# Mutating a nanobody against a CheW-like domain

The target was a CheW-like domain-containing protein from Bacillota.

Target sequence: MDYIGTTEEAKKQYIVVKIGSEQYGIDISYIDNIVRMQKITRVPTSQFYFKGVINLRGEVIPVMSIRRKMGLEDDVYTGASRIIILKFEQKDALGIVVDEVKEVINLGSDEIDKLSHSSREAKEMFINGIGKNGDELVSLFDINAIIDEHETI

Starting nanobody, numbered sequentially along the chain: QVQLQESGGGLVQAGGSLRLSCTTSGFTFALDKMSWFRQAPGEEREFVGAIRWARTSADYADSVKGRFTISRDNAKNTFYLQMNSLKTEDTAVYYCARTQLSLDGVMEDVWGQGTQVTVSS

The predicted pose of the binder on its target:
Amino acid sequence: MDYIGTTEEAKKQYIVVKIGSEQYGIDISYIDNIVRMQKITRVPTSQFYFKGVINLRGEVIPVMSIRRKMGLEDDVYTGASRIIILKFEQKDALGIVVDEVKEVINLGSDEIDKLSHSSREAKEMFINGIGKNGDELVSLFDINAIIDEHETI
Amino acid sequence: QVQLQESGGGLVQAGGSLRLSCTTSGFTFALDKMSWFRQAPGEEREFVGAIRWARTSADYADSVKGRFTISRDNAKNTFYLQMNSLKTEDTAVYYCARTQLSLDGVMEDVWGQGTQVTVSS
């Protein structure tokens, strides 16, 4: 399968995840890994959204709750829960818990409606676009906003 | 089944350069990671560097930063390690590895057979 778009307009790839009752797109270029839930070792911290750390092949990776950061009810882990490992440029790896990983989609610029940064609610502070996935709408995460507000323990 | 083929190893004098190639078969997923490892005699296998299939920047071990460069040609399914300013301590068998990642979070590693790099003083 070729994930590179047409020569006319390059399509962006997103991984669609479920968080609560809604679906979100994560730009695949920010994703380093996807792992199944494992025990998250608690570490004392002042950050309310921080869950702890995991050990992934010898690397200690902080894990945060995107639900808490978006002002949603706390995580309830299931067999479908996953940890998405984010890494962009020179920033340290960061894990986020999602309720389910659904699929990979490809969106062209004509399938993305960009949002201005005027926000209505806390959960919308981390969304910079709406993707059209067939008849469904998918909120696109602003990964830079998520990563930039993360503080290292 | 995915297969990896390394090439480009050999004997080179210290200060010299060498370019290793790794050709992979099969479907490439954007999250697959291509890695170089090396193993000197009597030592554990050591990470050298890695790049994800969809990305342009690579990560390197401290011991090789500034001297080694990873690149790839997605159209040829080929992954490169350019080694400059080689030192005798770079002598090792170099392995190409591909970590295949599924959306289920399952990771599977595939290794090449290795290629010998010998740096003489």
């Amino acid at each position: 399968m070729d994930y590179i778009g047409t020569t006319e307009e390059a399509k962006k790839q997103y991984i669609v995840v479920k968080i609560g009752s809604e679906q979100y797109g994560i730009d695949i270029s920010y994703i380093d890994n996807i792992v199944r839930m494992q025990k998250i070792t608690r570490v004392p911290t002042s950050q309310f959204y921080f869950k702890g750390v995991i050990n992934l092949r010898g690397e200690v990776i902080p894990v945060m709750s995107i639900r808490r950061k978006m002002g949603l009810e706390d995580d309830v882990y299931t067999g479908a829960s996953r940890i998405i490992i984010l890494k962009f440029e020179q920033k340290d790896a960061l894990g986020i818990v999602v309720d389910e990983v659904k699929e990979v989609i490809n969106l062209g610029s004509d399938e993305i409606d960009k949002l201005s940064h005027s926000s209505r609610e806390a959960k919308e502070m981390f969304i910079n676009g709406i993707g059209k996935n067939g008849d469904e709408l998918v909120s696109l995460f602003d990964i830079n906003a998520i990563i930039d507000e993360h503080e290292t323990i | 089944q995915v297969q990896l083929q390394e090439s480009g190893g050999g004997l080179v004098q210290a200060g010299g350069s060498l370019r290793l190639s790794c050709t992979t078969s099969g479907f490439t997923f954007a999250l697959d990671k291509m890695s170089w490892f090396r193993q000197a005699p009597g030592e554990e296998r050591e990470f050298v560097g890695a790049i994800r299939w969809a990305r342009t920047s690579a990560d390197y071990a401290d011991s090789v930063k500034g001297r080694f460069t990873i690149s790839r040609d997605n159209a040829k399914n080929t992954f490169y390690l350019q080694m400059n300013s080689l030192k005798t301590e770079d002598t090792a068998v170099y392995y190409c590895a591909r970590t295949q990642l599924s959306l289920d979070g399952v990771m599977e590693d595939v290794w090449g057979q290795g290629t010998q790099v010998t740096v003489s003083s």

All structures and outcomes described here were predicted by computer and judged at the modelled interface, not measured.

## 1. D104H

In the binder's CDR3, Asp104 hydrogen-bonded through its backbone to target Arg36 and Arg82. Mutating it to histidine was predicted to diminish binding sharply. The model found no reliable placement for this candidate, so the starting design remained the baseline. Histidine has the same backbone, which suggests that the loss of negative charge beside the arginines was the problem.

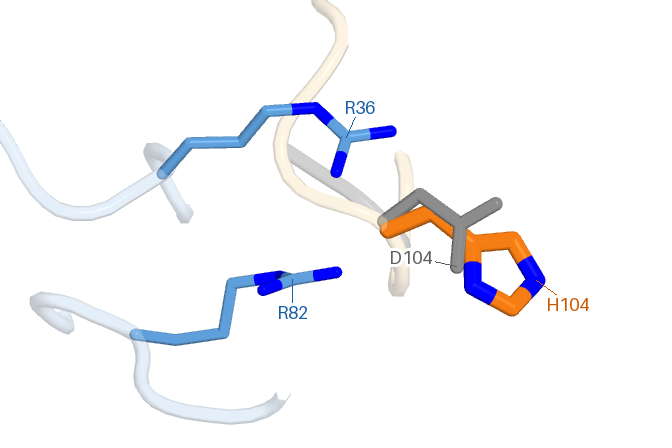
D104H beside target Arg36 and Arg82, with the old side chain in gray, the new one in orange and target residues in blue. Dashes in these pictures mark polar contacts in a single prediction; the description keeps to bonds found in a majority of the models.

## 2. A30N, W53L and S57T

Binder Ala30 in CDR1 only grazed target Gln13 and Ile28, while Trp53 and Ser57 in CDR2 had no consistent contact. The triple mutant was predicted to bind more tightly and became the baseline.

Asn30 packed against target Gln13 and hydrogen-bonded to it, and binder Ala54 settled against target Ile28. Leu53 and Thr57 made no lasting contact. An amide is a plausible partner for glutamine, but the gain could not be assigned to any one mutation.

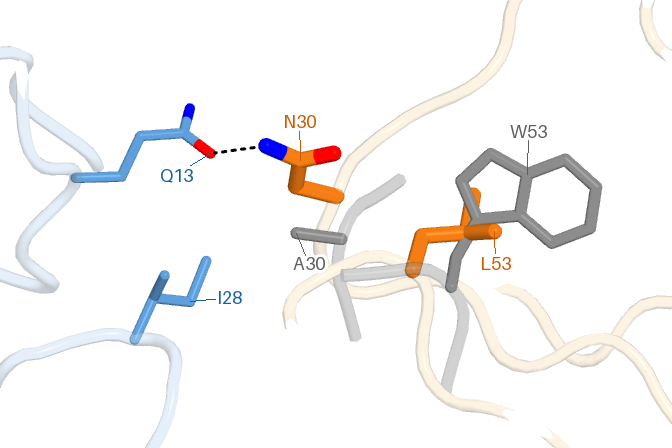
A30N and W53L, shown with target Gln13 and Ile28.

## 3. L103P

Leu103 in the binder's CDR3 lay against a target strand at Val101, Glu103 and Val104. With proline there, predicted binding was essentially unchanged, and the baseline was kept.

Pro103 had no stable contact and the binder shifted, losing Ala54's packing on target Ile28 and Arg55's hydrogen bond to the backbone of target Ser29. The contacts did not explain why these losses cost so little.

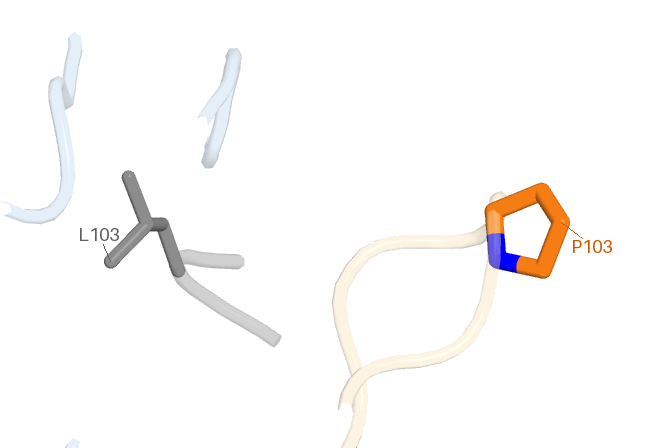
L103P, with the old binder overlaid on the new pose and no target residue near enough to draw.

## 4. T57I, L101G and G105S

Binder Thr57 had no regular partner, Leu101 rested on target Asn33 and Ile34, and Gly105 brushed target Ile34, Val35, Arg36 and Arg82. By the model, this candidate was far less likely to bind, and it was dropped.

No dependable complex emerged. Glycine at 101 may have removed useful packing and loosened CDR3, or serine at 105 may have crowded the loop, but the effects of the three mutations could not be separated.

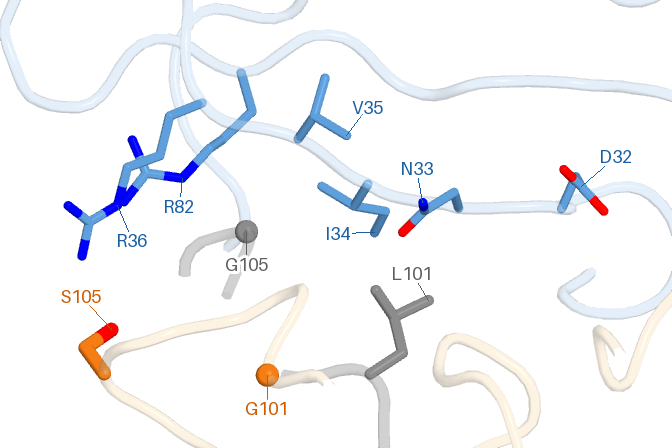
L101G and G105S near target Asp32, Asn33, Ile34, Val35, Arg36 and Arg82.

## 5. D104T

In the current baseline, binder Asp104 formed a salt bridge with target Arg36 as well as its backbone hydrogen bonds to Arg36 and Arg82. The threonine variant was predicted to bind much more weakly, so aspartate stayed.

The model could not settle on a bound position. Threonine and histidine differ greatly in shape, yet both lack a negative charge, which supports the inference that this basic patch favored an acidic partner.

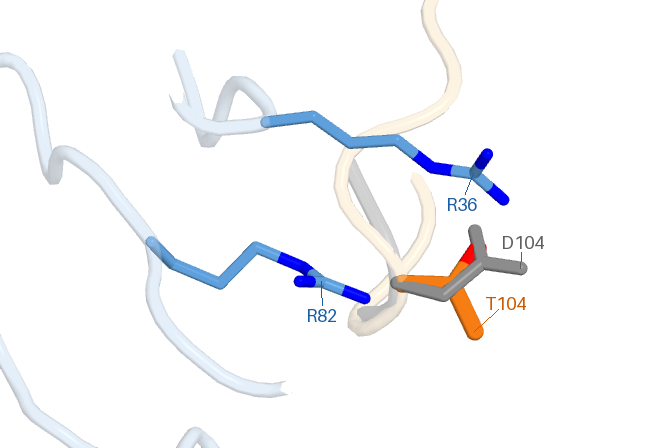
D104T beside target Arg36 and Arg82.

## 6. A54S

The methyl group of binder Ala54 sat against target Ile28. Adding a hydroxyl left the candidate about as likely to bind, by the model, and the mutation was not retained.

Ser54 only skimmed target Ser29. In a shifted pose, binder Leu101 gained packing on target Val101, Glu103 and Val104. Meanwhile, binder Asn30 stopped packing on target Gln13, and binder Arg52 and Arg55 lost hydrogen bonds to the target backbone at Asp32 and Ser29, respectively. The gains and losses may have cancelled.

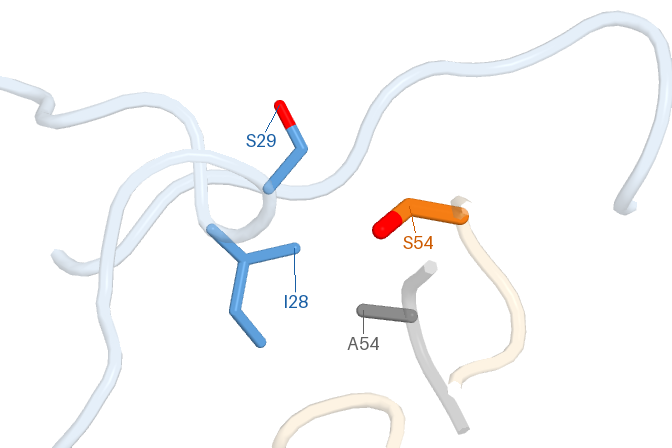
A54S next to target Ile28 and Ser29.

## 7. F29V, R52Y and G105E

Binder Phe29 leaned on target Val104. Binder Arg52 held target Asp32 through packing, a salt bridge and a hydrogen bond to its backbone, while Gly105 lightly touched target Ile34, Val35, Arg36 and Arg82. Together, the mutations were predicted to diminish binding greatly, and none was kept.

There was no trustworthy pose to inspect. Losing the salt bridge or forcing glutamate into glycine's small space could have contributed, although neither was tested alone here.

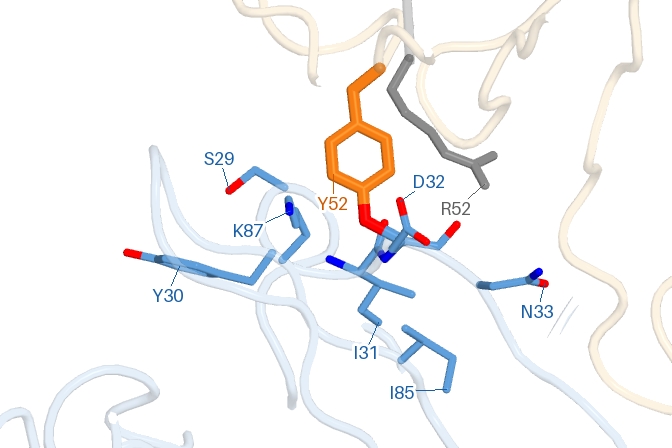
R52Y among target Ser29, Tyr30, Ile31, Asp32, Asn33, Ile85 and Lys87.

## 8. M107F

Met107 in the binder's CDR3 packed against target Asn33 and Arg57. Phenylalanine gave weaker predicted binding, leaving the baseline in place.

The ring contacted target Val35, Leu56 and Arg57. Binder Lys33 gained a salt bridge with target Asp32 and binder Arg55 packed on target Ser29, but binder Phe29 lost target Val104. Flexible methionine perhaps fitted this surface better than a rigid ring, despite the new contacts.

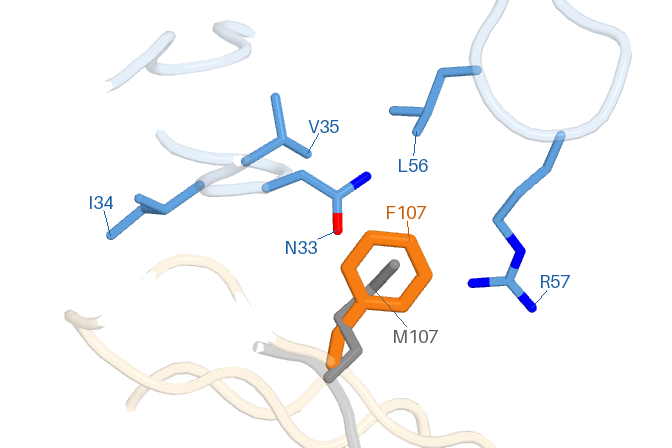
M107F with target Asn33, Ile34, Val35, Leu56 and Arg57.

## 9. F29S

The aromatic ring of binder Phe29, in CDR1, was next to be replaced; this residue rested on target Val104. Serine was predicted to boost binding, and the candidate became the baseline.

Binder Ser29 still reached Val104, but the pose moved. Binder Lys33 formed a salt bridge with target Asp32, while binder Arg52 lost its hydrogen bond to that residue's backbone. Removing the bulky ring may have let the nanobody seat itself more favorably.

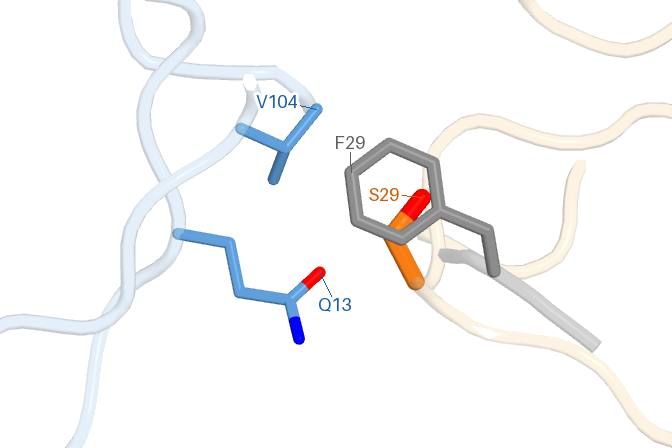
F29S near target Gln13 and Val104, with the old binder overlaid on the new pose.

## 10. G105Y

Binder Gly105 made only glancing contact with target Ile34, Arg82 and Val101. The model rated the tyrosine candidate less likely to bind, so glycine remained.

Tyr105 packed along target Val101, Lys102 and Glu103, hydrogen-bonded to the backbone of Lys102, and bonded through its own backbone to Arg82. Binder Asn30 also gained a hydrogen bond to target Gln13. However, binder Ser29 and Val106 lost their packing on target Val104 and Val35, respectively, and binder Glu108 lost a salt bridge with target Arg36. Accommodating the ring seemingly cost more than it returned.

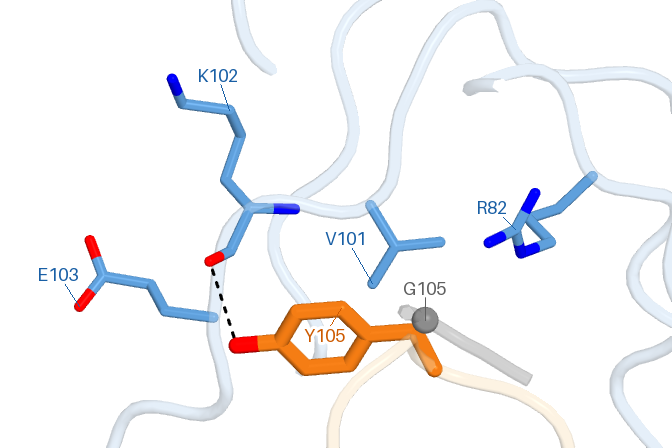
G105Y beside target Arg82, Val101, Lys102 and Glu103.

## 11. T28V, L31F and A54V

Binder Thr28 had no persistent contact, Leu31 sat on target Ile28 and Ile31, and Ala54 lay against target Ile28 and Ser29. The combination was predicted to bind more weakly and was set aside.

Binder Val28 remained unengaged, Phe31 additionally reached target Ile15, and Val54 kept alanine's partners. Binder Arg52 regained its bond to the backbone of target Asp32. In CDR1, however, Ser29 lost target Val104, and Asn30 lost its packing and backbone hydrogen bond with target Gln13. The larger side chains may have displaced that loop, though no single mutation could be blamed.

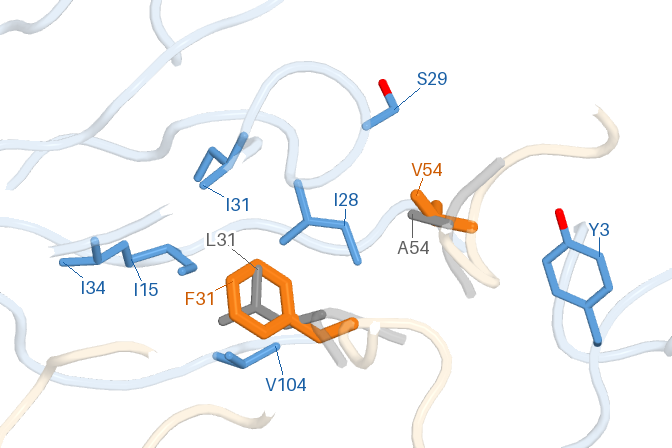
L31F and A54V with target Tyr3, Ile15, Ile28, Ser29, Ile31, Ile34 and Val104.

## 12. R52F

In this baseline, binder Arg52 hydrogen-bonded to the target backbone at Ser29 and Ile31. Phenylalanine made little difference to predicted binding and was not adopted.

Phe52 packed on target Ile31 and Asp32. Binder Arg55 picked up a bond to the backbone of target Ile31 and binder Leu101 reached target Ile15, while binder Lys33 lost its salt bridge with target Asp32. New packing and a nearby arginine probably compensated for the lost polar contacts.

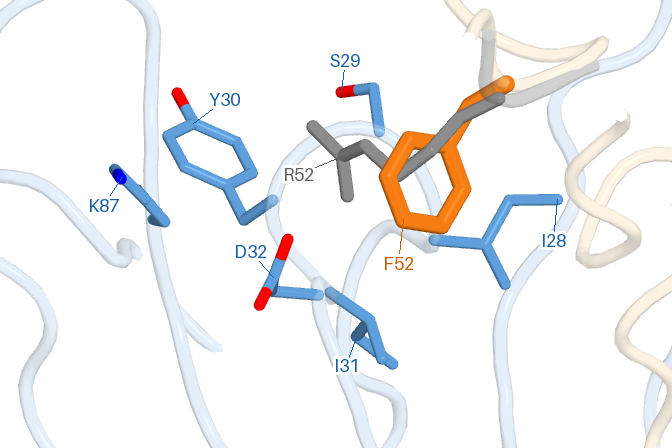
R52F among target Ile28, Ser29, Tyr30, Ile31, Asp32 and Lys87.

## 13. D32G

The binder's own Asp32, in CDR1, had no sustained contact with the target. Replacing it with glycine made binding more likely, by the model, and set a new baseline.

Gly32 had no regular partner either, but binder Leu101 now packed on target Ile15, Val101 and Glu103. Packing was lost between binder Asn30 and target Gln13 and between binder Val106 and target Arg82, as was the salt bridge from binder Lys33 to target Asp32. The benefit was presumably indirect, with the removed charge or freer backbone letting the loops rearrange.

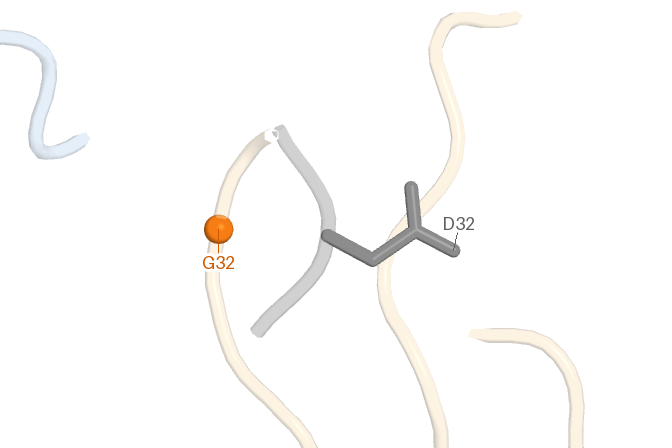
D32G in the binder, with no target residue close enough to show.

## 14. S29V

Binder Ser29 lay against target Val104. Valine in its place was predicted to diminish binding, so serine was retained.

Val29 kept that contact, but binder Leu101 lost its packing on target Ile15. Serine had now outperformed both phenylalanine and valine, suggesting that a small polar residue suited this position despite its hydrophobic neighbor on the target.

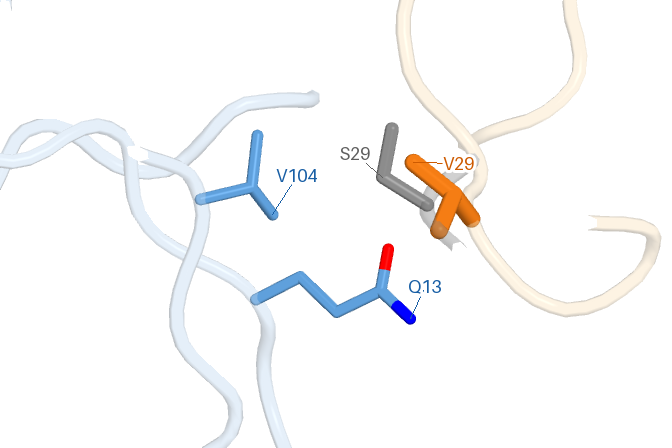
S29V near target Gln13 and Val104.

## 15. S102T

Ser102 in the binder's CDR3 did not consistently touch the target. The threonine candidate was predicted to bind about as tightly as the baseline, which stayed in place. Thr102 was similarly unengaged, so its extra methyl group probably had little to act on.

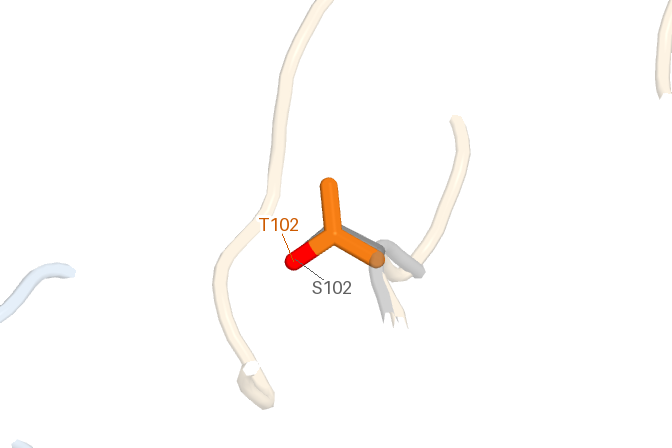
S102T, with no target residue within drawing range.

## What the predictions favored

The best design overall was candidate 13, carrying F29S, A30N, D32G, W53L and S57T. It was predicted to bind much more tightly than the starting nanobody, and its interface was modelled with confidence.

Final sequence: QVQLQESGGGLVQAGGSLRLSCTTSGFTSNLGKMSWFRQAPGEEREFVGAIRLARTTADYADSVKGRFTISRDNAKNTFYLQMNSLKTEDTAVYYCARTQLSLDGVMEDVWGQGTQVTVSS

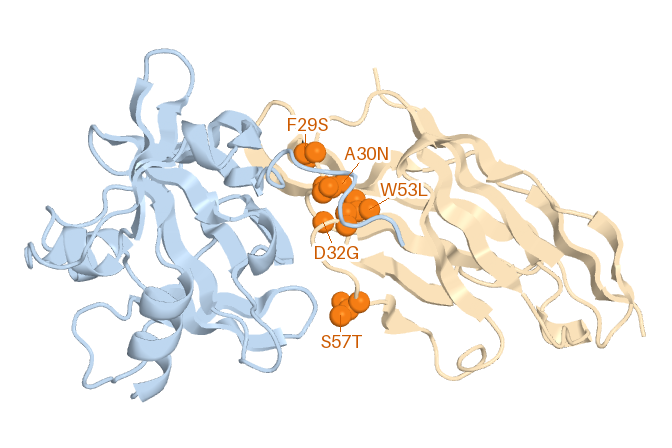
The final complex, with the target in pale blue, the binder in pale orange and side chains that differ from the start as orange spheres.

In CDR3, the predictions most clearly favored aspartate at 104, which formed a salt bridge with target Arg36 and a backbone hydrogen bond to Arg82. Hydrophobic binder residues flanked it: Leu101 on target Ile15, Val101 and Glu103, Val106 on target Ile34 through Arg36, and Met107 on target Asp32 through Ile34. Met107 also paired its backbone with that of Ile34.

In CDR1, they favored small residues at 29 and 32, with binder Ser29 against target Val104. The backbones of binder Thr28 and Asn30 bonded to target Gln13, and Leu31 covered target Ile28 and Ile31. In CDR2, Ala54 packed on target Ile28 and Ser29, while Arg52 and Arg55 donated hydrogen bonds to the target backbone. Arg52 also paired with target Asp32, although phenylalanine was tolerated there in an earlier baseline.

The predictions argued against removing the acid at binder position 104, placing aromatic rings at 105 or 107, or making 29 hydrophobic. Every candidate that replaced Gly105 fared worse, though only tyrosine was tested alone. Overall, they favored an acidic anchor, aliphatic packing and small residues where the loops appeared to need room.